The target is a bacterial NAD(P)-binding domain-containing protein.

Target sequence: MTRIGFIGLGNMGGPMAANLARAGHRVQVFDLVAESLIRAIEAGCIAAGDAREAVSGCELVISMLPAGE

Starting binder sequence: MSEEEKKLKEKIEERKKLQEKYKKIFEELGYKMLMVKSDFGPLYIYSKIKNKKEREKKLKEILKILKKVFEENGVKYEIDFEQ

This is the structural model for those sequences.
Amino acid sequence: MTRIGFIGLGNMGGPMAANLARAGHRVQVFDLVAESLIRAIEAGCIAAGDAREAVSGCELVISMLPAGE
Amino acid sequence: MSEEEKKLKEKIEERKKLQEKYKKIFEELGYKMLMVKSDFGPLYIYSKIKNKKEREKKLKEILKILKKVFEENGVKYEIDFEQ
Repeated sequence: MTRIGFIGLGNMGGPMAANLARAGHRVQVFDLVAESLIRAIEAGCIAAGDAREAVSGCELVISMLPAGE
Repeated sequence: MSEEEKKLKEKIEERKKLQEKYKKIFEELGYKMLMVKSDFGPLYIYSKIKNKKEREKKLKEILKILKKVFEENGVKYEIDFEQ
């Protein structure tokens, strides 16, 4: 179990965060799009109010900002 | 310049601004970026883990999971370790 902050929940980032949560990691997430956060919460992620909060207490931080979603 | 080229340039510039904004926040972790290049754009990983063996073990576990999403969607990617 790794504490992970994940920023960017687009077409690739959203499923990545979800897969990490399903694997048993603690995944804190942030995205500007509320619907992306809701989907991540449904997958077992913890929503944060901003990027700084999402990375708080994390061992790894992952950023996946989409190029052309 | 065509309309398509204009829109692409604006998206690239907007993405650069977001990455720079978040890069400053992530520097609080005090560790270097790892970048994975992909057709959908770069994926960055930051770590505060000091122990090299632990860091590499956790990174490998995480990358396996992340790579599956690229592979399931037919996205070409290349791992580029930055120091």

All structures and binding effects here are computed estimates, still to be tested by experiment.

## Candidate 1

What happens when the binder's tyrosine 44 changes to asparagine, isoleucine 62 to phenylalanine and leucine 66 to methionine?

Prediction: The candidate comes out behind, so the starting sequence remains the working design. On the binder's second helix, Leu66 rests against target Met16, Leu20 and Ile62, whereas methionine reaches only Met16. Binder Phe62 adds target Thr2 to its neighbours, and Asn44 keeps the backbone hydrogen bond to target Ser63. Poorer hydrophobic packing at position 66 may be responsible, though the mutations are not tested separately.

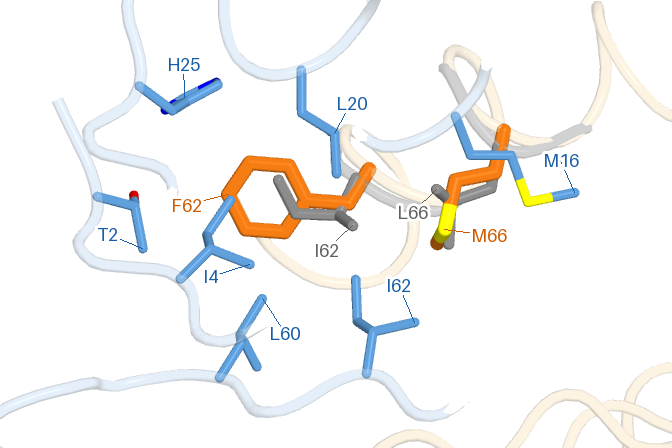
Isoleucine 62 to phenylalanine and leucine 66 to methionine, with old side chains gray, new ones orange and target residues, including Met16, Leu20 and Ile62, blue. Throughout, dashed lines are the polar contacts of just the one model drawn; some don't hold up in repeat predictions, and the text doesn't count them.

## Candidate 2

Does leucine 29 to isoleucine, on the binder's first helix, make a difference?

Prediction: The mutation is tolerated, with about the same predicted affinity, and is not kept. Leu29 has no lasting target contact, and isoleucine only grazes target Arg52 and Val55. Elsewhere, packing is gained at target Leu65 and lost at target Met16 and Ile62.

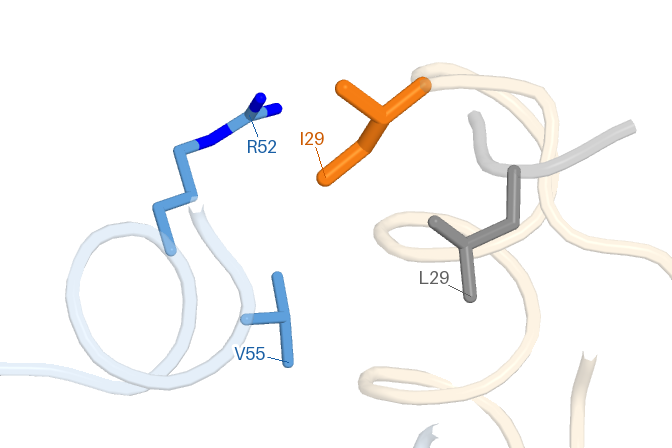
Leucine 29 to isoleucine near target Arg52 and Val55, with the old binder laid onto the new pose.

## Candidate 3

How does the binder respond to phenylalanine 40 to glutamate, in a loop?

Prediction: It comes out ahead and becomes the working design. Both side chains lie against target Met12, so that contact needs no aromatic ring. Glutamate may suit an interface edge, where its carbon stem can pack while its charge faces water. The contacts themselves do not explain the gain, and the salt bridge from binder Glu28 to target Arg52 even disappears.

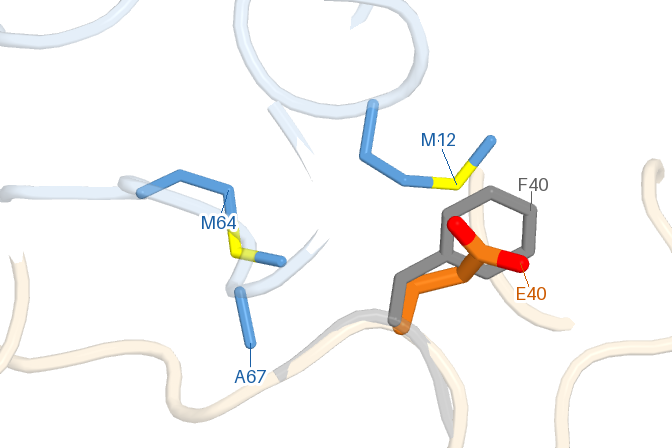
Phenylalanine 40 to glutamate beside target Met12, Met64 and Ala67.

## Candidate 4

What follows from methionine 33 to alanine on the binder's first strand, with glutamate 56 to isoleucine on its second helix?

Prediction: Computed affinity increases, and both mutations are carried forward. Neither position holds a target contact before or after. Binder Gln19 gains a hydrogen bond to target Ser63, which suggests an indirect effect on how the binder sits, but neither mutation can be credited alone.

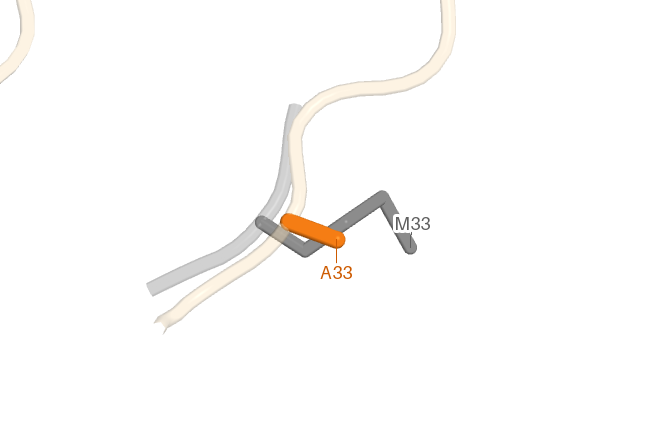
Methionine 33 to alanine, with no target residue close enough to draw.

## Candidate 5

What if the binder's helices take glutamate 10 to lysine, lysine 11 to arginine and isoleucine 56 to leucine?

Prediction: The candidate finishes about level with the working design, which stays unchanged. None of these positions engages the target in either version, which may be why even the charge reversal at position 10 is tolerated.

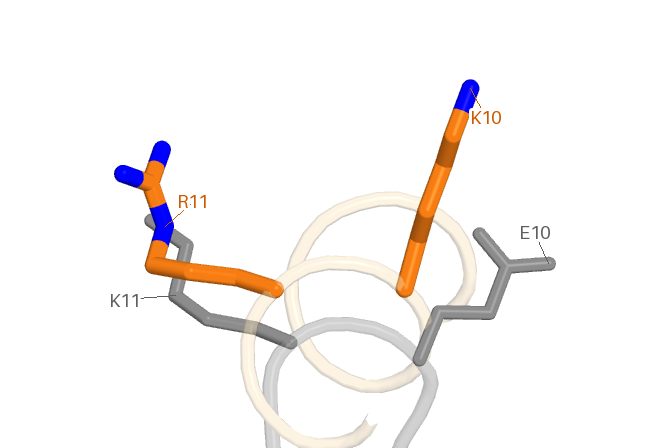
Glutamate 10 to lysine and lysine 11 to arginine, with no target residue within drawing range.

## Candidate 6

How does tyrosine 31 to leucine, in a binder loop, fare?

Prediction: The mutation is expected to be damaging and is dropped. Tyr31 hydrogen-bonds to the backbone of target Cys58 and leans on target Val61. Leucine, shorter and without a hydroxyl, does neither. Binder Leu18 and Tyr22 also lose target Leu65, and new contacts with target Asp31 and Leu32 apparently do not compensate.

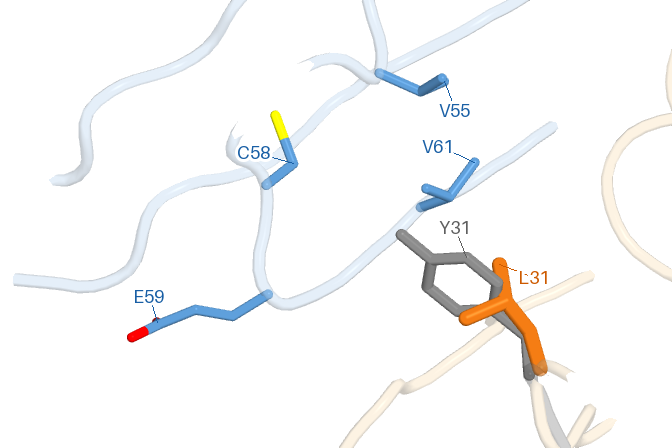
Tyrosine 31 to leucine near target Val55, Cys58, Glu59 and Val61.

## Candidate 7

What do phenylalanine 26 to tyrosine and lysine 58 to threonine, on the binder's first and second helices, do together?

Prediction: Modelled affinity decreases sharply, and the working design stands. Phe26 sits against target Ile7, Val55 and Val61. Tyrosine loses Ile7, perhaps because its hydroxyl fits poorly in a nonpolar patch. Binder Lys58 hydrogen-bonds to target Thr2 and lies along target Leu60, both of which the short threonine scarcely reaches. Either mutation could account for the drop.

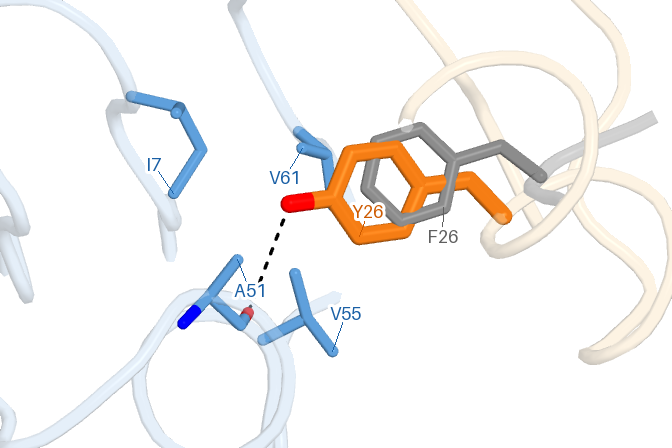
Phenylalanine 26 to tyrosine among target Ile7, Ala51, Val55 and Val61.

## Candidate 8

Does aspartate 39 to glutamate, in a binder loop, shift the result?

Prediction: Computed affinity is essentially unchanged, and Asp39 stays. The side chain grows longer and keeps its charge, but neither version settles against the target.

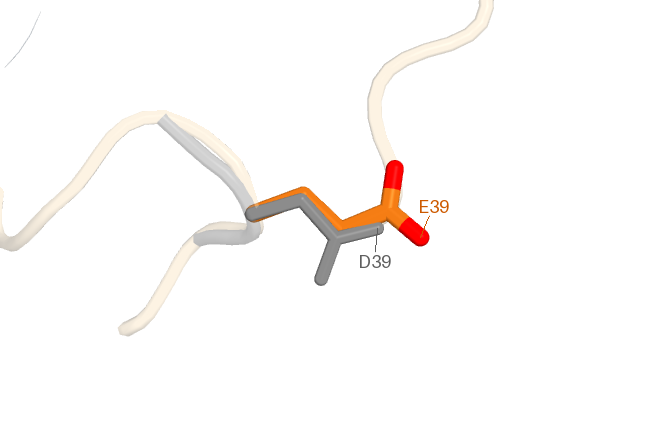
Aspartate 39 to glutamate, with no target residue near enough to show.

## Candidate 9

What is the effect of lysine 16 to arginine, on the binder's first helix?

Prediction: The swap is tolerated without a gain, so the working design keeps Lys16. Lysine has no persistent partner here, and arginine merely brushes target Pro66 and Glu69, probably too lightly to matter.

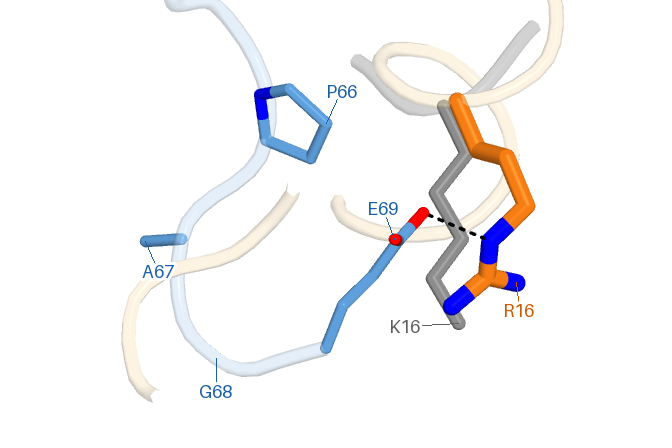
Lysine 16 to arginine beside target Pro66, Ala67, Gly68 and Glu69.

## Candidate 10

Where does the binder land with proline 42 to aspartate and lysine 58 to leucine?

Prediction: It comes out behind, and neither mutation is kept. Loop position 42 only skims target Ser63, Met64 and Leu65 in both forms, though removing proline may loosen the loop. Binder Leu58 preserves the packing against target Leu60, but its side chain cannot hydrogen-bond to target Thr2. Binder Leu18 and Tyr22 also part from target Leu65.

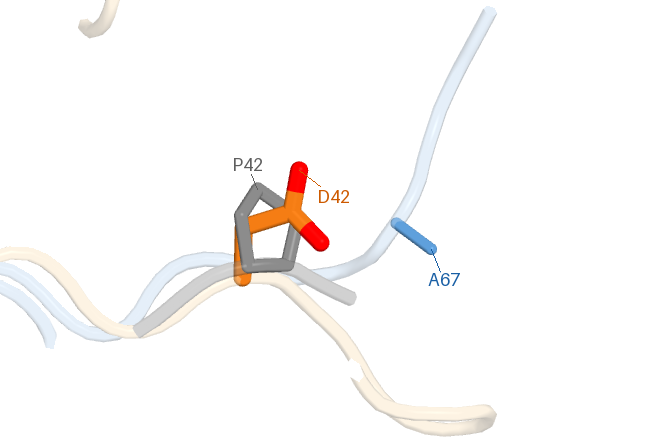
Proline 42 to aspartate near target Ala67.

## Candidate 11

What comes of leucine 43 to lysine on the binder's second strand, plus lysine 48 to asparagine and valine 75 to asparagine in its loops?

Prediction: The combination is expected to be severely damaging and is set aside. Leu43 nestles against target Met16 and Met64, while lysine leaves both and only grazes target Ser63. Placing a charge at this hydrophobic site is a plausible cause. Binder Asn75 loses a faint contact with target Met12, and the backbone hydrogen bonds that Asn48 gains with target Cys58 and Glu59 do not rescue the candidate.

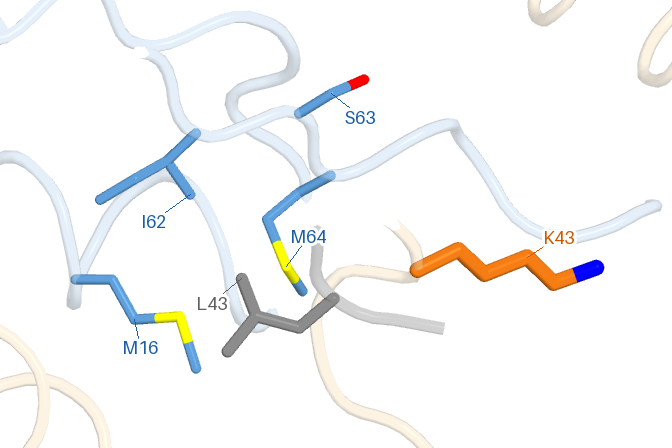
Leucine 43 to lysine among target Met16, Ile62, Ser63 and Met64.

## Candidate 12

How does the binder take tyrosine 46 to methionine, serine 47 to arginine and leucine 66 to tyrosine?

Prediction: It falls far behind the working design, which is retained. Beforehand, Tyr46 on the second strand pairs with target Val61, Ser47 lightly meets target Glu59 and Leu60, and Leu66 contacts target Met16, Leu20 and Ile62. The mutant cannot be placed reliably on the target, so its contacts offer no explanation. Crowding by the bulkier Tyr66 is only a guess.

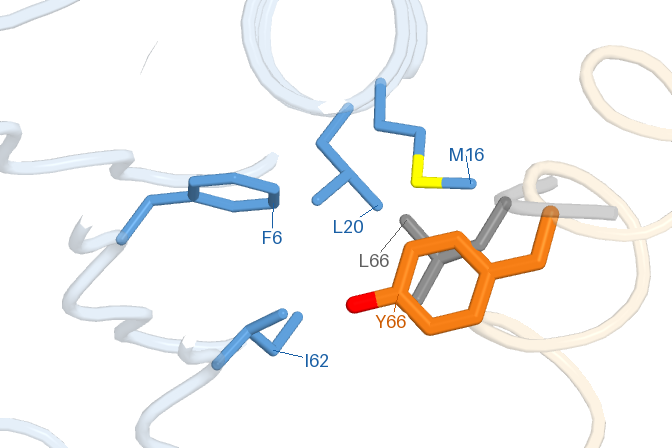
Leucine 66 to tyrosine with target Phe6, Met16, Leu20 and Ile62.

## Candidate 13

What about tyrosine 46 to phenylalanine, lysine 58 to asparagine and valine 69 to tyrosine in the binder?

Prediction: Computed affinity decreases greatly, and the mutations are discarded. Phe46 keeps the contacts with target Val61, while Asn58 still bonds to target Thr2 but loses target Leu60. On the second helix, Tyr69 retains target Met12, Pro15 and Met16 and adds Asn11. However, binder Phe70 loses target Met64 and binder Asn73 loses target Met12, so the large ring may be displacing its neighbours.

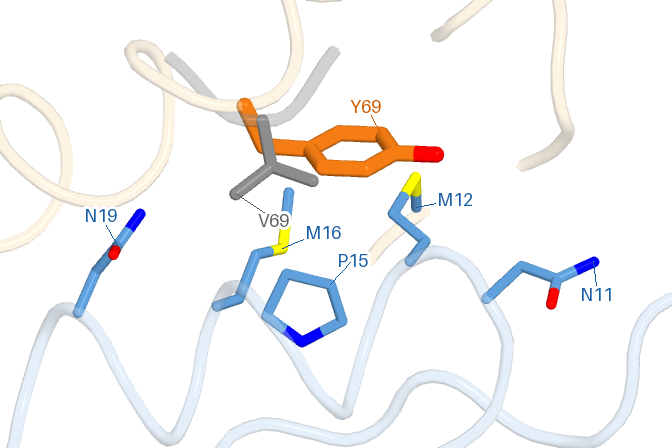
Valine 69 to tyrosine beside target Asn11, Met12, Pro15, Met16 and Asn19.

## Candidate 14

What results from changing the binder's tyrosine 46 to methionine, leucine 66 to glutamine and phenylalanine 70 to methionine?

Prediction: This set comes out behind and is not adopted. Met46 maintains both the backbone bond and the packing with target Val61. On the second helix, polar Gln66 holds target Met16 but gives up target Leu20 and Ile62, and Met70 loses target Met64. A thinner hydrophobic face on this helix is a likely reason.

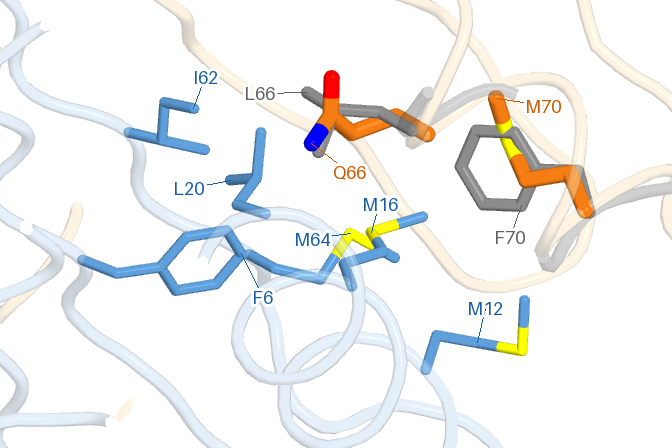
Leucine 66 to glutamine and phenylalanine 70 to methionine, with target residues including Met12, Met16, Leu20, Ile62 and Met64.

## Candidate 15

How do arginine 15 to glutamine, tyrosine 22 to serine and leucine 66 to phenylalanine, in the binder's helices, play out?

Prediction: They are expected to be highly damaging, leaving the working design in place. Tyr22 covers target Ile7, Ala51 and Leu65, whereas serine hardly reaches Ile7 and Ala51 and misses Leu65. Binder Gln15 settles against target Leu65 and Pro66, and Phe66 adds target Phe6 to leucine's contacts. Losing the Tyr22 ring may outweigh those gains, although Phe66 could also be too bulky.

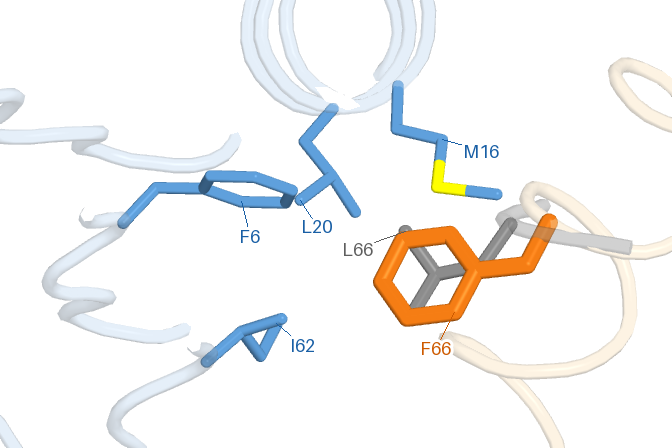
Leucine 66 to phenylalanine among target Phe6, Met16, Leu20 and Ile62.

## Candidate 16

What happens with glutamate 27 to leucine, methionine 35 to glutamate and glutamate 61 to glutamine in the binder?

Prediction: The set is expected to be advantageous and joins the working design. Positions 27, on the first helix, and 35, on the first strand, have no stable target contact, and position 61, on the second helix, just brushes target His25 either way. The benefit may be indirect: binder Lys16 gains a salt bridge to target Glu69, and binder Gln19 now presses on target Ser63 and bonds to the backbone of target Met64. Binder Tyr31, meanwhile, loses its packing with target Val61.

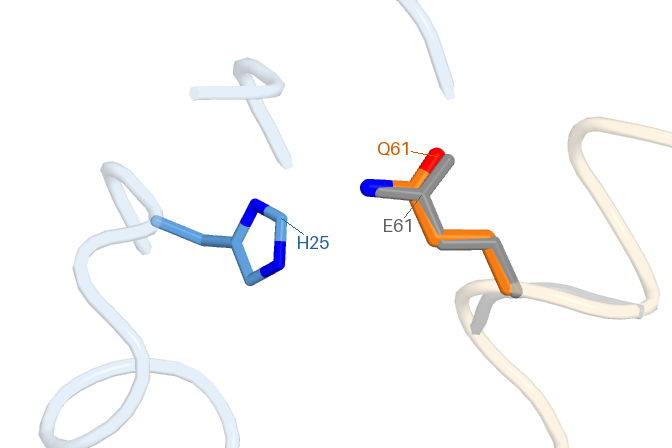
Glutamate 61 to glutamine near target His25.

## What the target wants

Candidate 16 is the best design overall, far ahead of the start in the prediction. It carries Leu27, Ala33, Glu35, Glu40, Ile56 and Gln61.

Final binder sequence: MSEEEKKLKEKIEERKKLQEKYKKIFLELGYKALEVKSDEGPLYIYSKIKNKKERIKKLKQILKILKKVFEENGVKYEIDFEQ

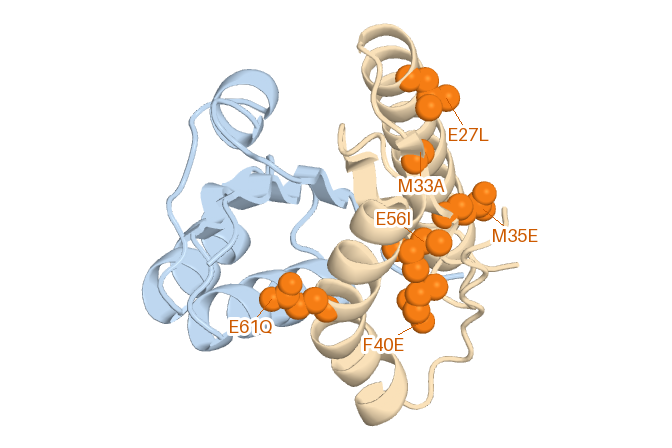
The whole final complex, with the target pale blue, the binder pale orange and side chains that differ from the start as orange spheres.

The predictions favor a paired strand flanked by hydrophobic helix faces. Binder Tyr44 and Tyr46 bond backbone to backbone with target Ser63 and Val61, while nonpolar Leu43 and Ile45 meet target Met16, Met64 and Ile62.

On the binder's first helix, aromatic Tyr22 and Phe26 cover target Ile7, Ala51, Val55, Val61 and Leu65. Polar Gln19 supplies hydrogen bonds, and positive Lys16 pairs with target Glu69. On the second helix, aliphatic Ile62, Ile65, Leu66 and Val69, with aromatic Phe70, cover the surface around target Met12, Met16 and Leu20. Binder Lys58 offers both length for packing and a polar tip, and tyrosine is preferred to leucine at loop position 31.

The predictions argue against a charge at binder position 43, a small residue at 22, tyrosine at 26 or 69, and replacing Leu66 or Lys58, although each of these warnings comes from combined mutations. They favor keeping the hydrophobic core of the interface intact and varying its edge and the positions outside it, where all the retained mutations lie.